A lone tryptophan sits on a strand of this bacterial riboflavin kinase, beside a run of lysines and arginines near the start of the chain. These residues formed the site for a 76-residue helical minibinder. All structures and binding effects described here came from computation, not experiment.

Target sequence: MKFRRKVYHGSKIGRKIGFPTINLNIRHFDEHHGHGVYICRIAISGEHHNGLLYFGPKMNHPGNVLEIYIQNFHRTIYGQWISFEVGKKIRKAMTFKTTDSLKKQIQKDLEQGLIRI

Starting binder: MKTLKELIEEYLKISDPDDVDLRAMLTSILNGSESARIKMAKVIIEDYEQGGFRDLTFEEYSILKEIVEAAKEALQ

At the start, binder residues D18 to D21 lay along the target's first strand, the third helix met target W81, and D55 paired with target K2 and R4. Each mutant was made from, and compared with, the best design so far, the incumbent. Residues below are the binder's unless marked as the target's.

## Mutant 1: D47M and Q50E

Where D47M and Q50E were made together in the third helix, predicted affinity climbed. M47 gave up the aspartate's salt bridge to target R27 and lay against target R4 as well as W81. Position 50 traded packing on target W81 for hydrogen bonds involving the backbone at target S45 and W81. D21 also left target R27 and, with L22, settled against target R4.

Methionine plausibly suited the tryptophan ring and the arginine's hydrocarbon stem, though this mutant could not separate the two changes. Both were carried forward.

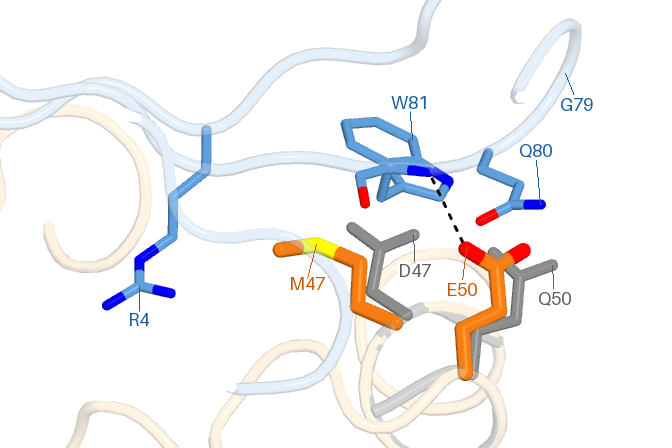
Q50E and D47M near target R4, G79, Q80 and W81, with the old binder laid onto the new pose (old side chains gray, new ones orange, target residues blue). Throughout, dashed lines are the polar contacts of just the one model drawn; the description keeps to bonds found in a majority of the models.

## Mutant 2: A24R

As a result of A24R, predicted affinity decreased sharply. The alanine, in the second helix, had no stable contact in the incumbent, and the mutant could not be placed reliably on the target. The contacts therefore offered no explanation, and A24 stayed.

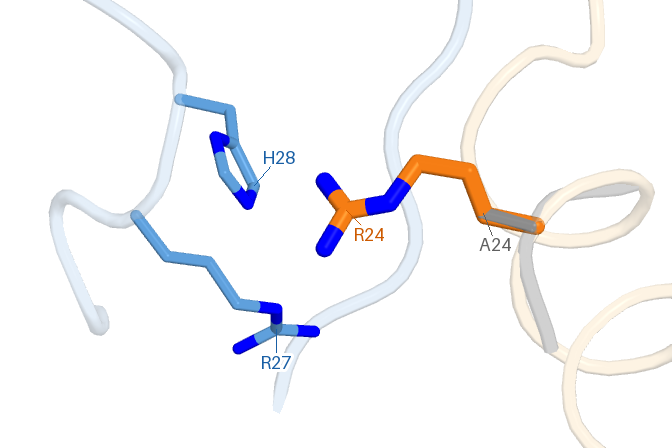
A24R laid onto the incumbent's pose, near target R27 and H28.

## Mutant 3: R54M

R54M, in the loop after the third helix, disfavored binding in the model. The arginine had rested on target G46. The methionine lay against target A43, I44, I82 and S83, with a backbone hydrogen bond to target R4. Meanwhile E46 lost its hold on target W81, and E50 shifted toward that residue and target K6. The new nonpolar contacts brought no net benefit, and R54 was retained.

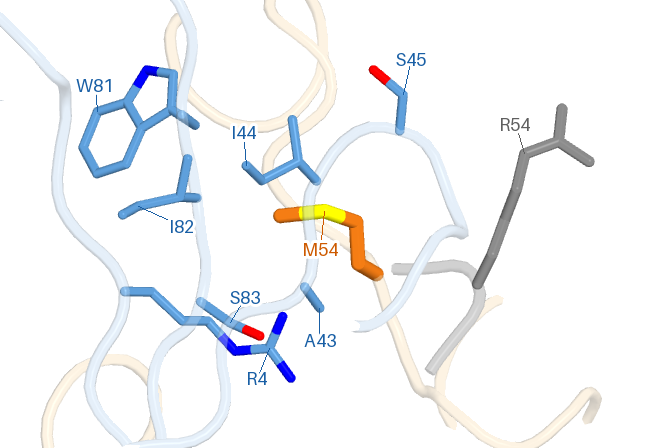
R54M with target R4, A43, I44, S45, W81, I82 and S83.

## Mutant 4: D19E

D19E greatly weakened predicted binding. In the loop before the second helix, the aspartate had formed a salt bridge with target R4; the longer glutamate reached both target K2 and R4. However, M25 and E46 lost contacts with target W81. The extra length may have displaced the binder despite preserving the charge, and the change was dropped.

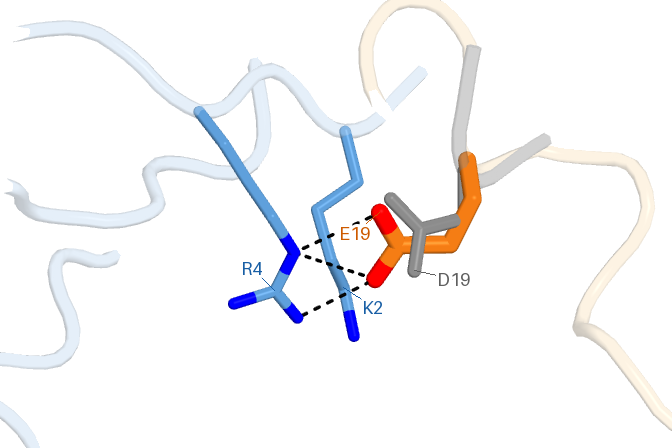
D19E beside target K2 and R4.

## Mutant 5: M40D

For the M40D variant, predicted affinity improved. Neither residue at this third-helix position made a lasting contact with the target, so the contacts did not explain the gain. Added negative charge might have complemented the basic site from a distance. D40 joined the incumbent.

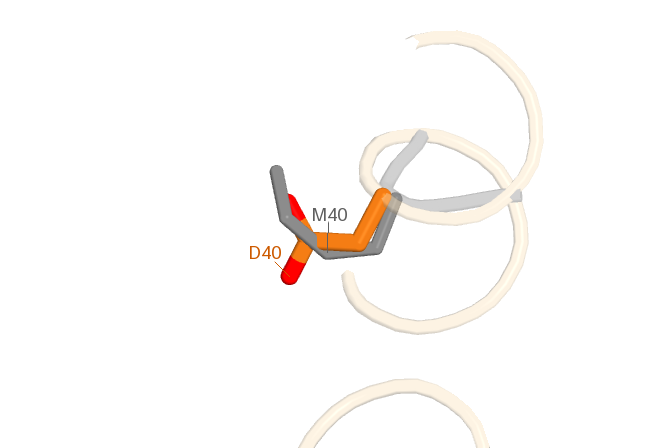
M40D, with no target residue close enough to be drawn.

## Mutant 6: D21L and R54Y

Where D21L and R54Y were combined, predicted affinity fell steeply, and no dependable pose emerged. D21 had packed against target F3 and R4, hydrogen-bonded to the backbone of the latter and paired with target R5. Leucine's side chain could supply neither polar interaction. That was a plausible cause, but R54's contact with target G46 was also at stake. Neither change was kept.

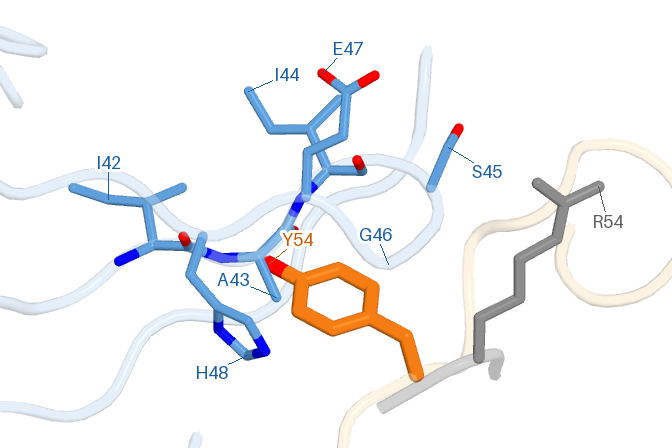
R54Y laid onto the incumbent's pose, near target residues I42 to H48.

## Mutant 7: E50Q

As a result of E50Q, predicted affinity increased. The restored glutamine made the same hydrogen bonds with target S45 and W81 as the glutamate, so the contacts left the gain unexplained. A neutral amide, able to donate as well as accept hydrogen bonds, may have suited the target's backbone better. The result also hinted that D47M had driven the first improvement. Q50 was carried forward.

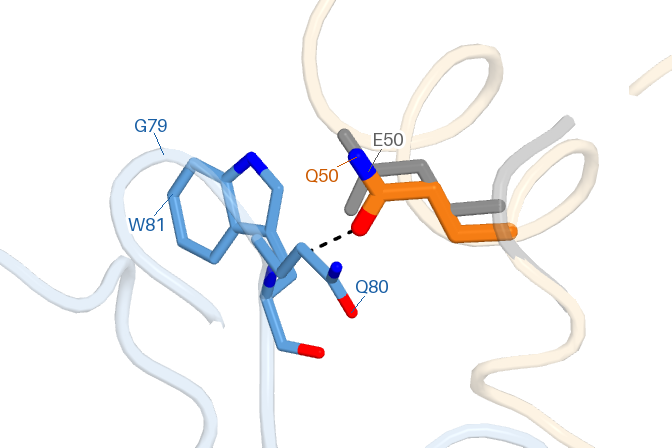
E50Q beside target G79, Q80 and W81.

## Mutant 8: L56F

L56F strongly disfavored predicted binding. The loop leucine had only grazed target R4, and with phenylalanine the complex had no trustworthy pose. The larger ring may have disturbed the loop that presented F53 and D55. L56 stayed.

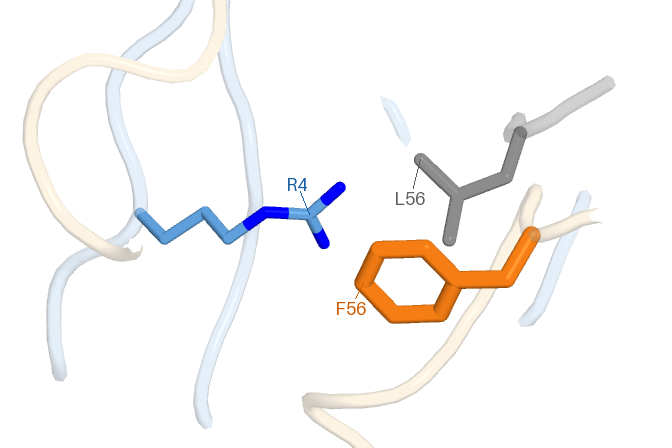
L56F near target R4.

## Mutant 9: R54M

R54M, made on the updated incumbent, weakened predicted binding. The arginine had brushed target S45 and G46, whereas the methionine packed against the glycine. As before, closer nonpolar contact did not help, for reasons the contacts did not reveal. The change was discarded.

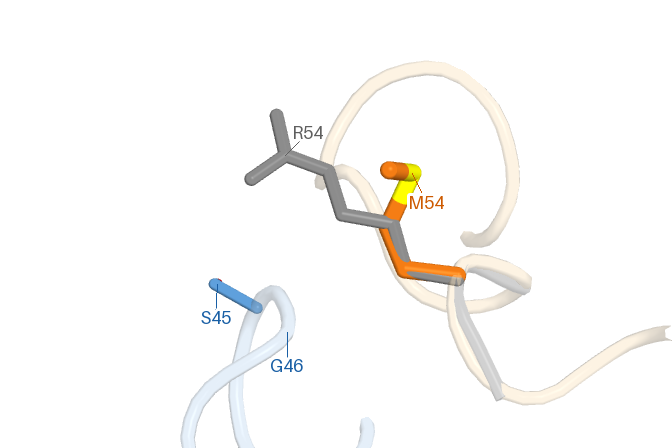
R54M beside target S45 and G46.

## Mutant 10: M25E

For the M25E variant, predicted affinity declined sharply. The second-helix methionine had lain against target W81, but the glutamate only skimmed target R27. Q50's hydrogen bonding rearranged, and F53 came off target R4. A carboxylate was probably a poor substitute for nonpolar cover on the tryptophan, so M25 remained.

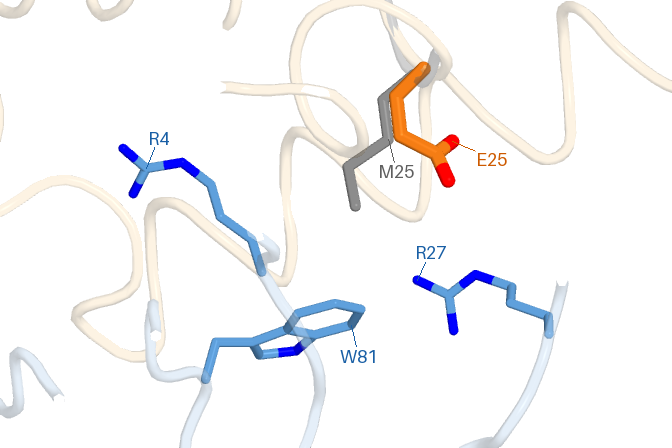
M25E with target R4, R27 and W81.

## Mutant 11: V43I

Where V43I was made, predicted affinity was preserved. Both branched, nonpolar side chains packed against target W81 from the third helix. The extra carbon apparently fitted without adding anything useful, and the incumbent kept valine.

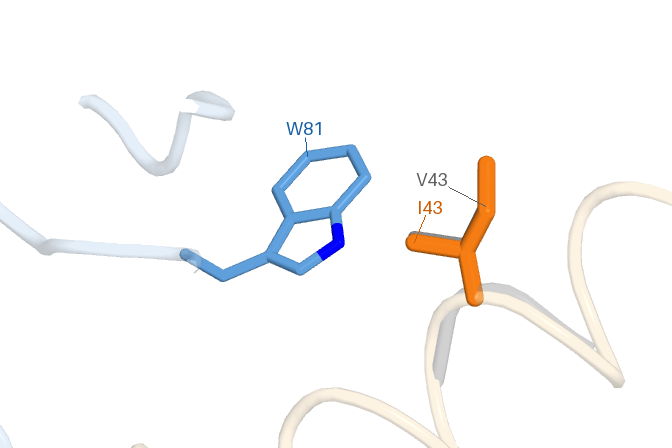
V43I against target W81.

## Mutant 12: A24R and R54M

As a result of A24R with R54M, predicted affinity decreased. R24 lay against target H28 and formed a salt bridge with target E31, where alanine had made no regular contact. M54 again packed on target G46. R54M alone had already hurt this incumbent, so the loss could not be pinned on R24. Both changes were set aside.

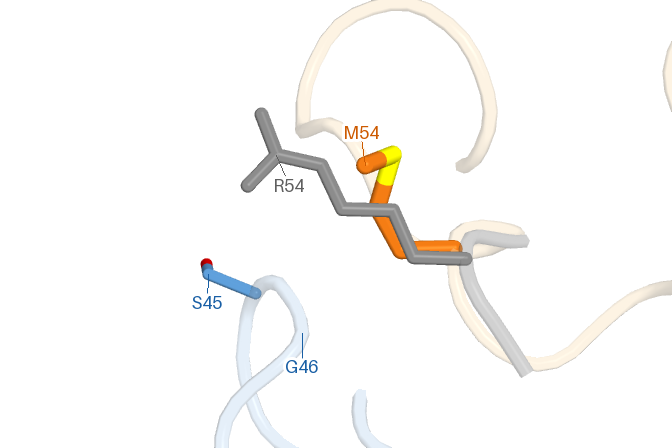
R54M, one of the two changes, beside target S45 and G46.

## Mutant 13: V43I and F58P

V43I with F58P had a roughly neutral influence on predicted binding. I43 maintained the contact with target W81, and D19 added packing on target K2. Position 58, in the fourth helix, stayed clear of the target as either residue, which may explain why proline was tolerated. The incumbent stood.

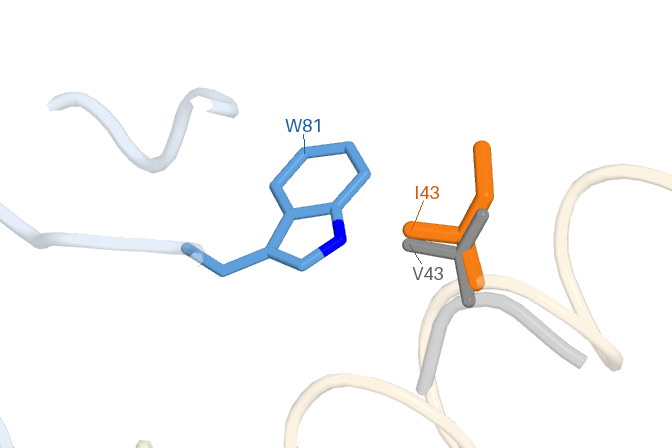
V43I, the change made alongside F58P, against target W81.

## Mutant 14: V43I and T57S

V43I with T57S left predicted binding essentially unchanged. I43 still met target W81, and D19 again leaned on target K2. Loop position 57 had no persistent target contact as either threonine or the smaller serine. Neither change was adopted.

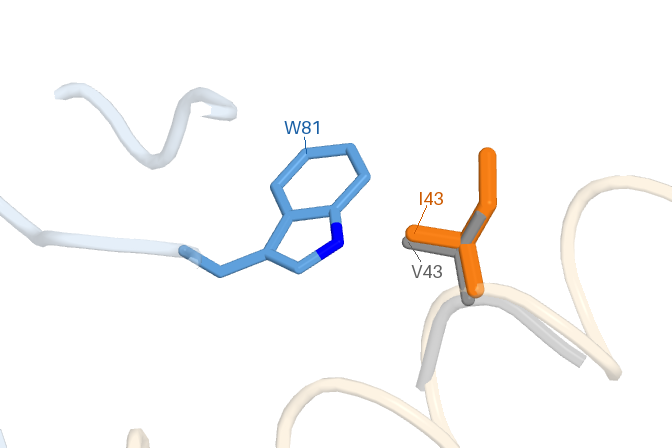
V43I, the change made alongside T57S, against target W81.

## Mutant 15: D19Q

For the D19Q variant, predicted affinity declined steeply, and the binder's placement became uncertain. Glutamine removed the charge that had paired with target R4 and also lengthened the side chain. Taken with D19E, this suggested that the position needed aspartate's short reach, and perhaps its charge too. D19 stayed.

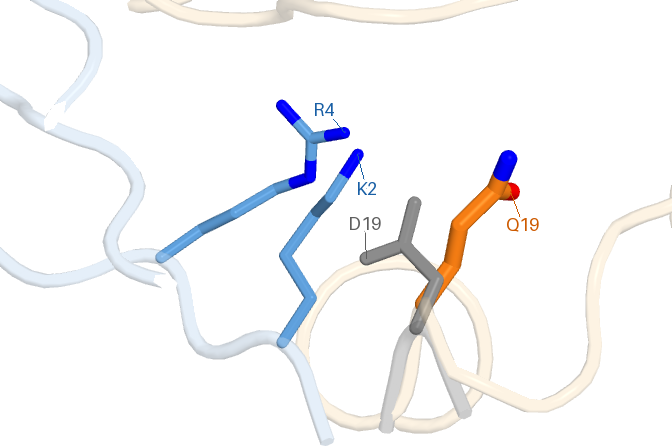
D19Q laid onto the incumbent's pose, near target K2 and R4.

## Mutant 16: A24R and K39N

Where A24R and K39N were combined, predicted affinity was about the same. R24 again reached target H28 and E31, but also came near the like charge of target R5, so attraction and repulsion may have offset each other. Position 39, in the third helix, did not engage the target before or after. R24 was thus tolerable in this setting, though K39N's part in that was unknown. Neither change was retained.

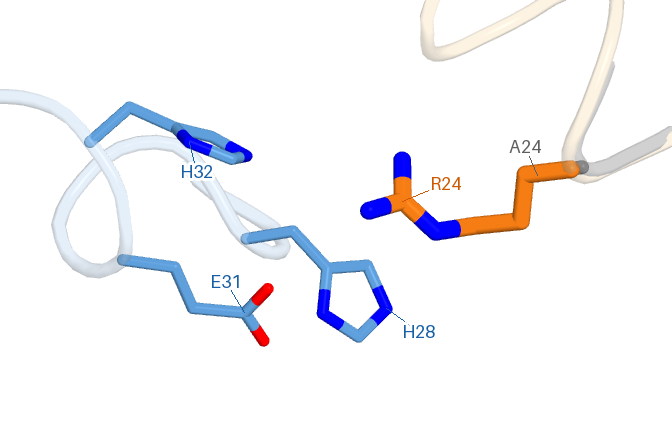
A24R with target H28, E31 and H32.

## Mutant 17: F53L

As a result of F53L, predicted affinity held. Leucine packed against target R4 as the loop phenylalanine had, while D19 added contact with target K2 and D55 with target A43. Nonpolar bulk seemed sufficient here without an aromatic ring. The incumbent kept F53.

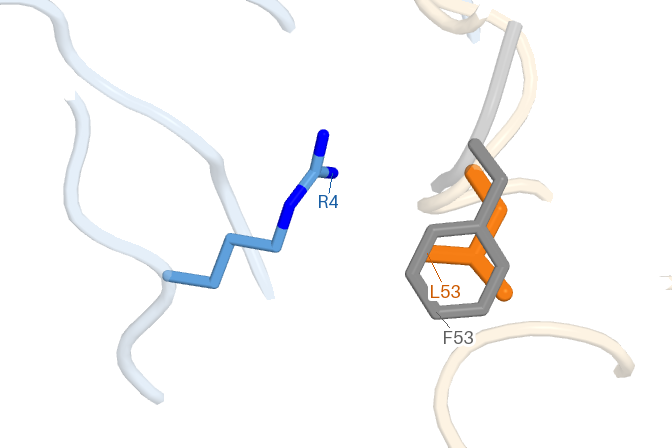
F53L against target R4.

## The resulting design

The best design was mutant 7, which differed from the start only by M40D and D47M. Its predicted binding was far better, and its interface was modelled with confidence.

Final binder: MKTLKELIEEYLKISDPDDVDLRAMLTSILNGSESARIKDAKVIIEMYEQGGFRDLTFEEYSILKEIVEAAKEALQ

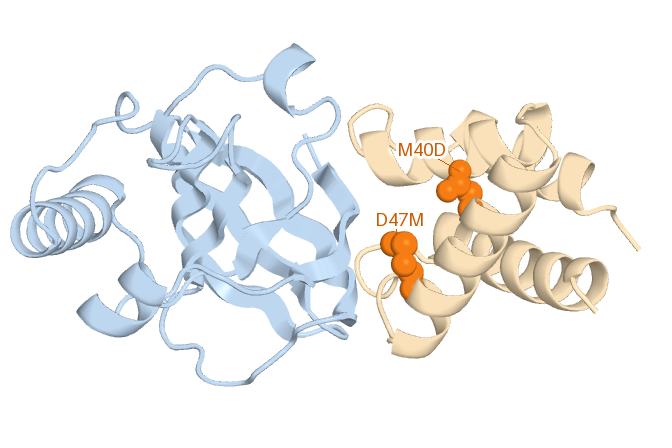
The final complex, with the target pale blue, the binder pale orange and side chains that differ from the start as orange spheres.

## What this target wants

The predictions favored acidic partners for the target's basic strand: D19 for target R4, D21 for target R5, E46 for target K6, and D55 for target K2 and R4. Backbone hydrogen bonds from D18 and V20 to target K2 accompanied these pairs, though of the four acids only D19 was tested alone.

They also favored nonpolar cover, with M25, valine or isoleucine at 43, and M47 on target W81, and L22, M47 and phenylalanine or leucine at 53 on target R4. Glutamine was preferred to glutamate at 50, and aspartate to methionine at 40, away from the interface.

The changes to avoid, by these predictions, were a longer side chain at 19, an acid at 25, methionine at 54, phenylalanine at 56, and the D21L and R54Y pair. Arginine at 24 never brought a net gain, and added contacts were not in themselves a sign of better predicted binding.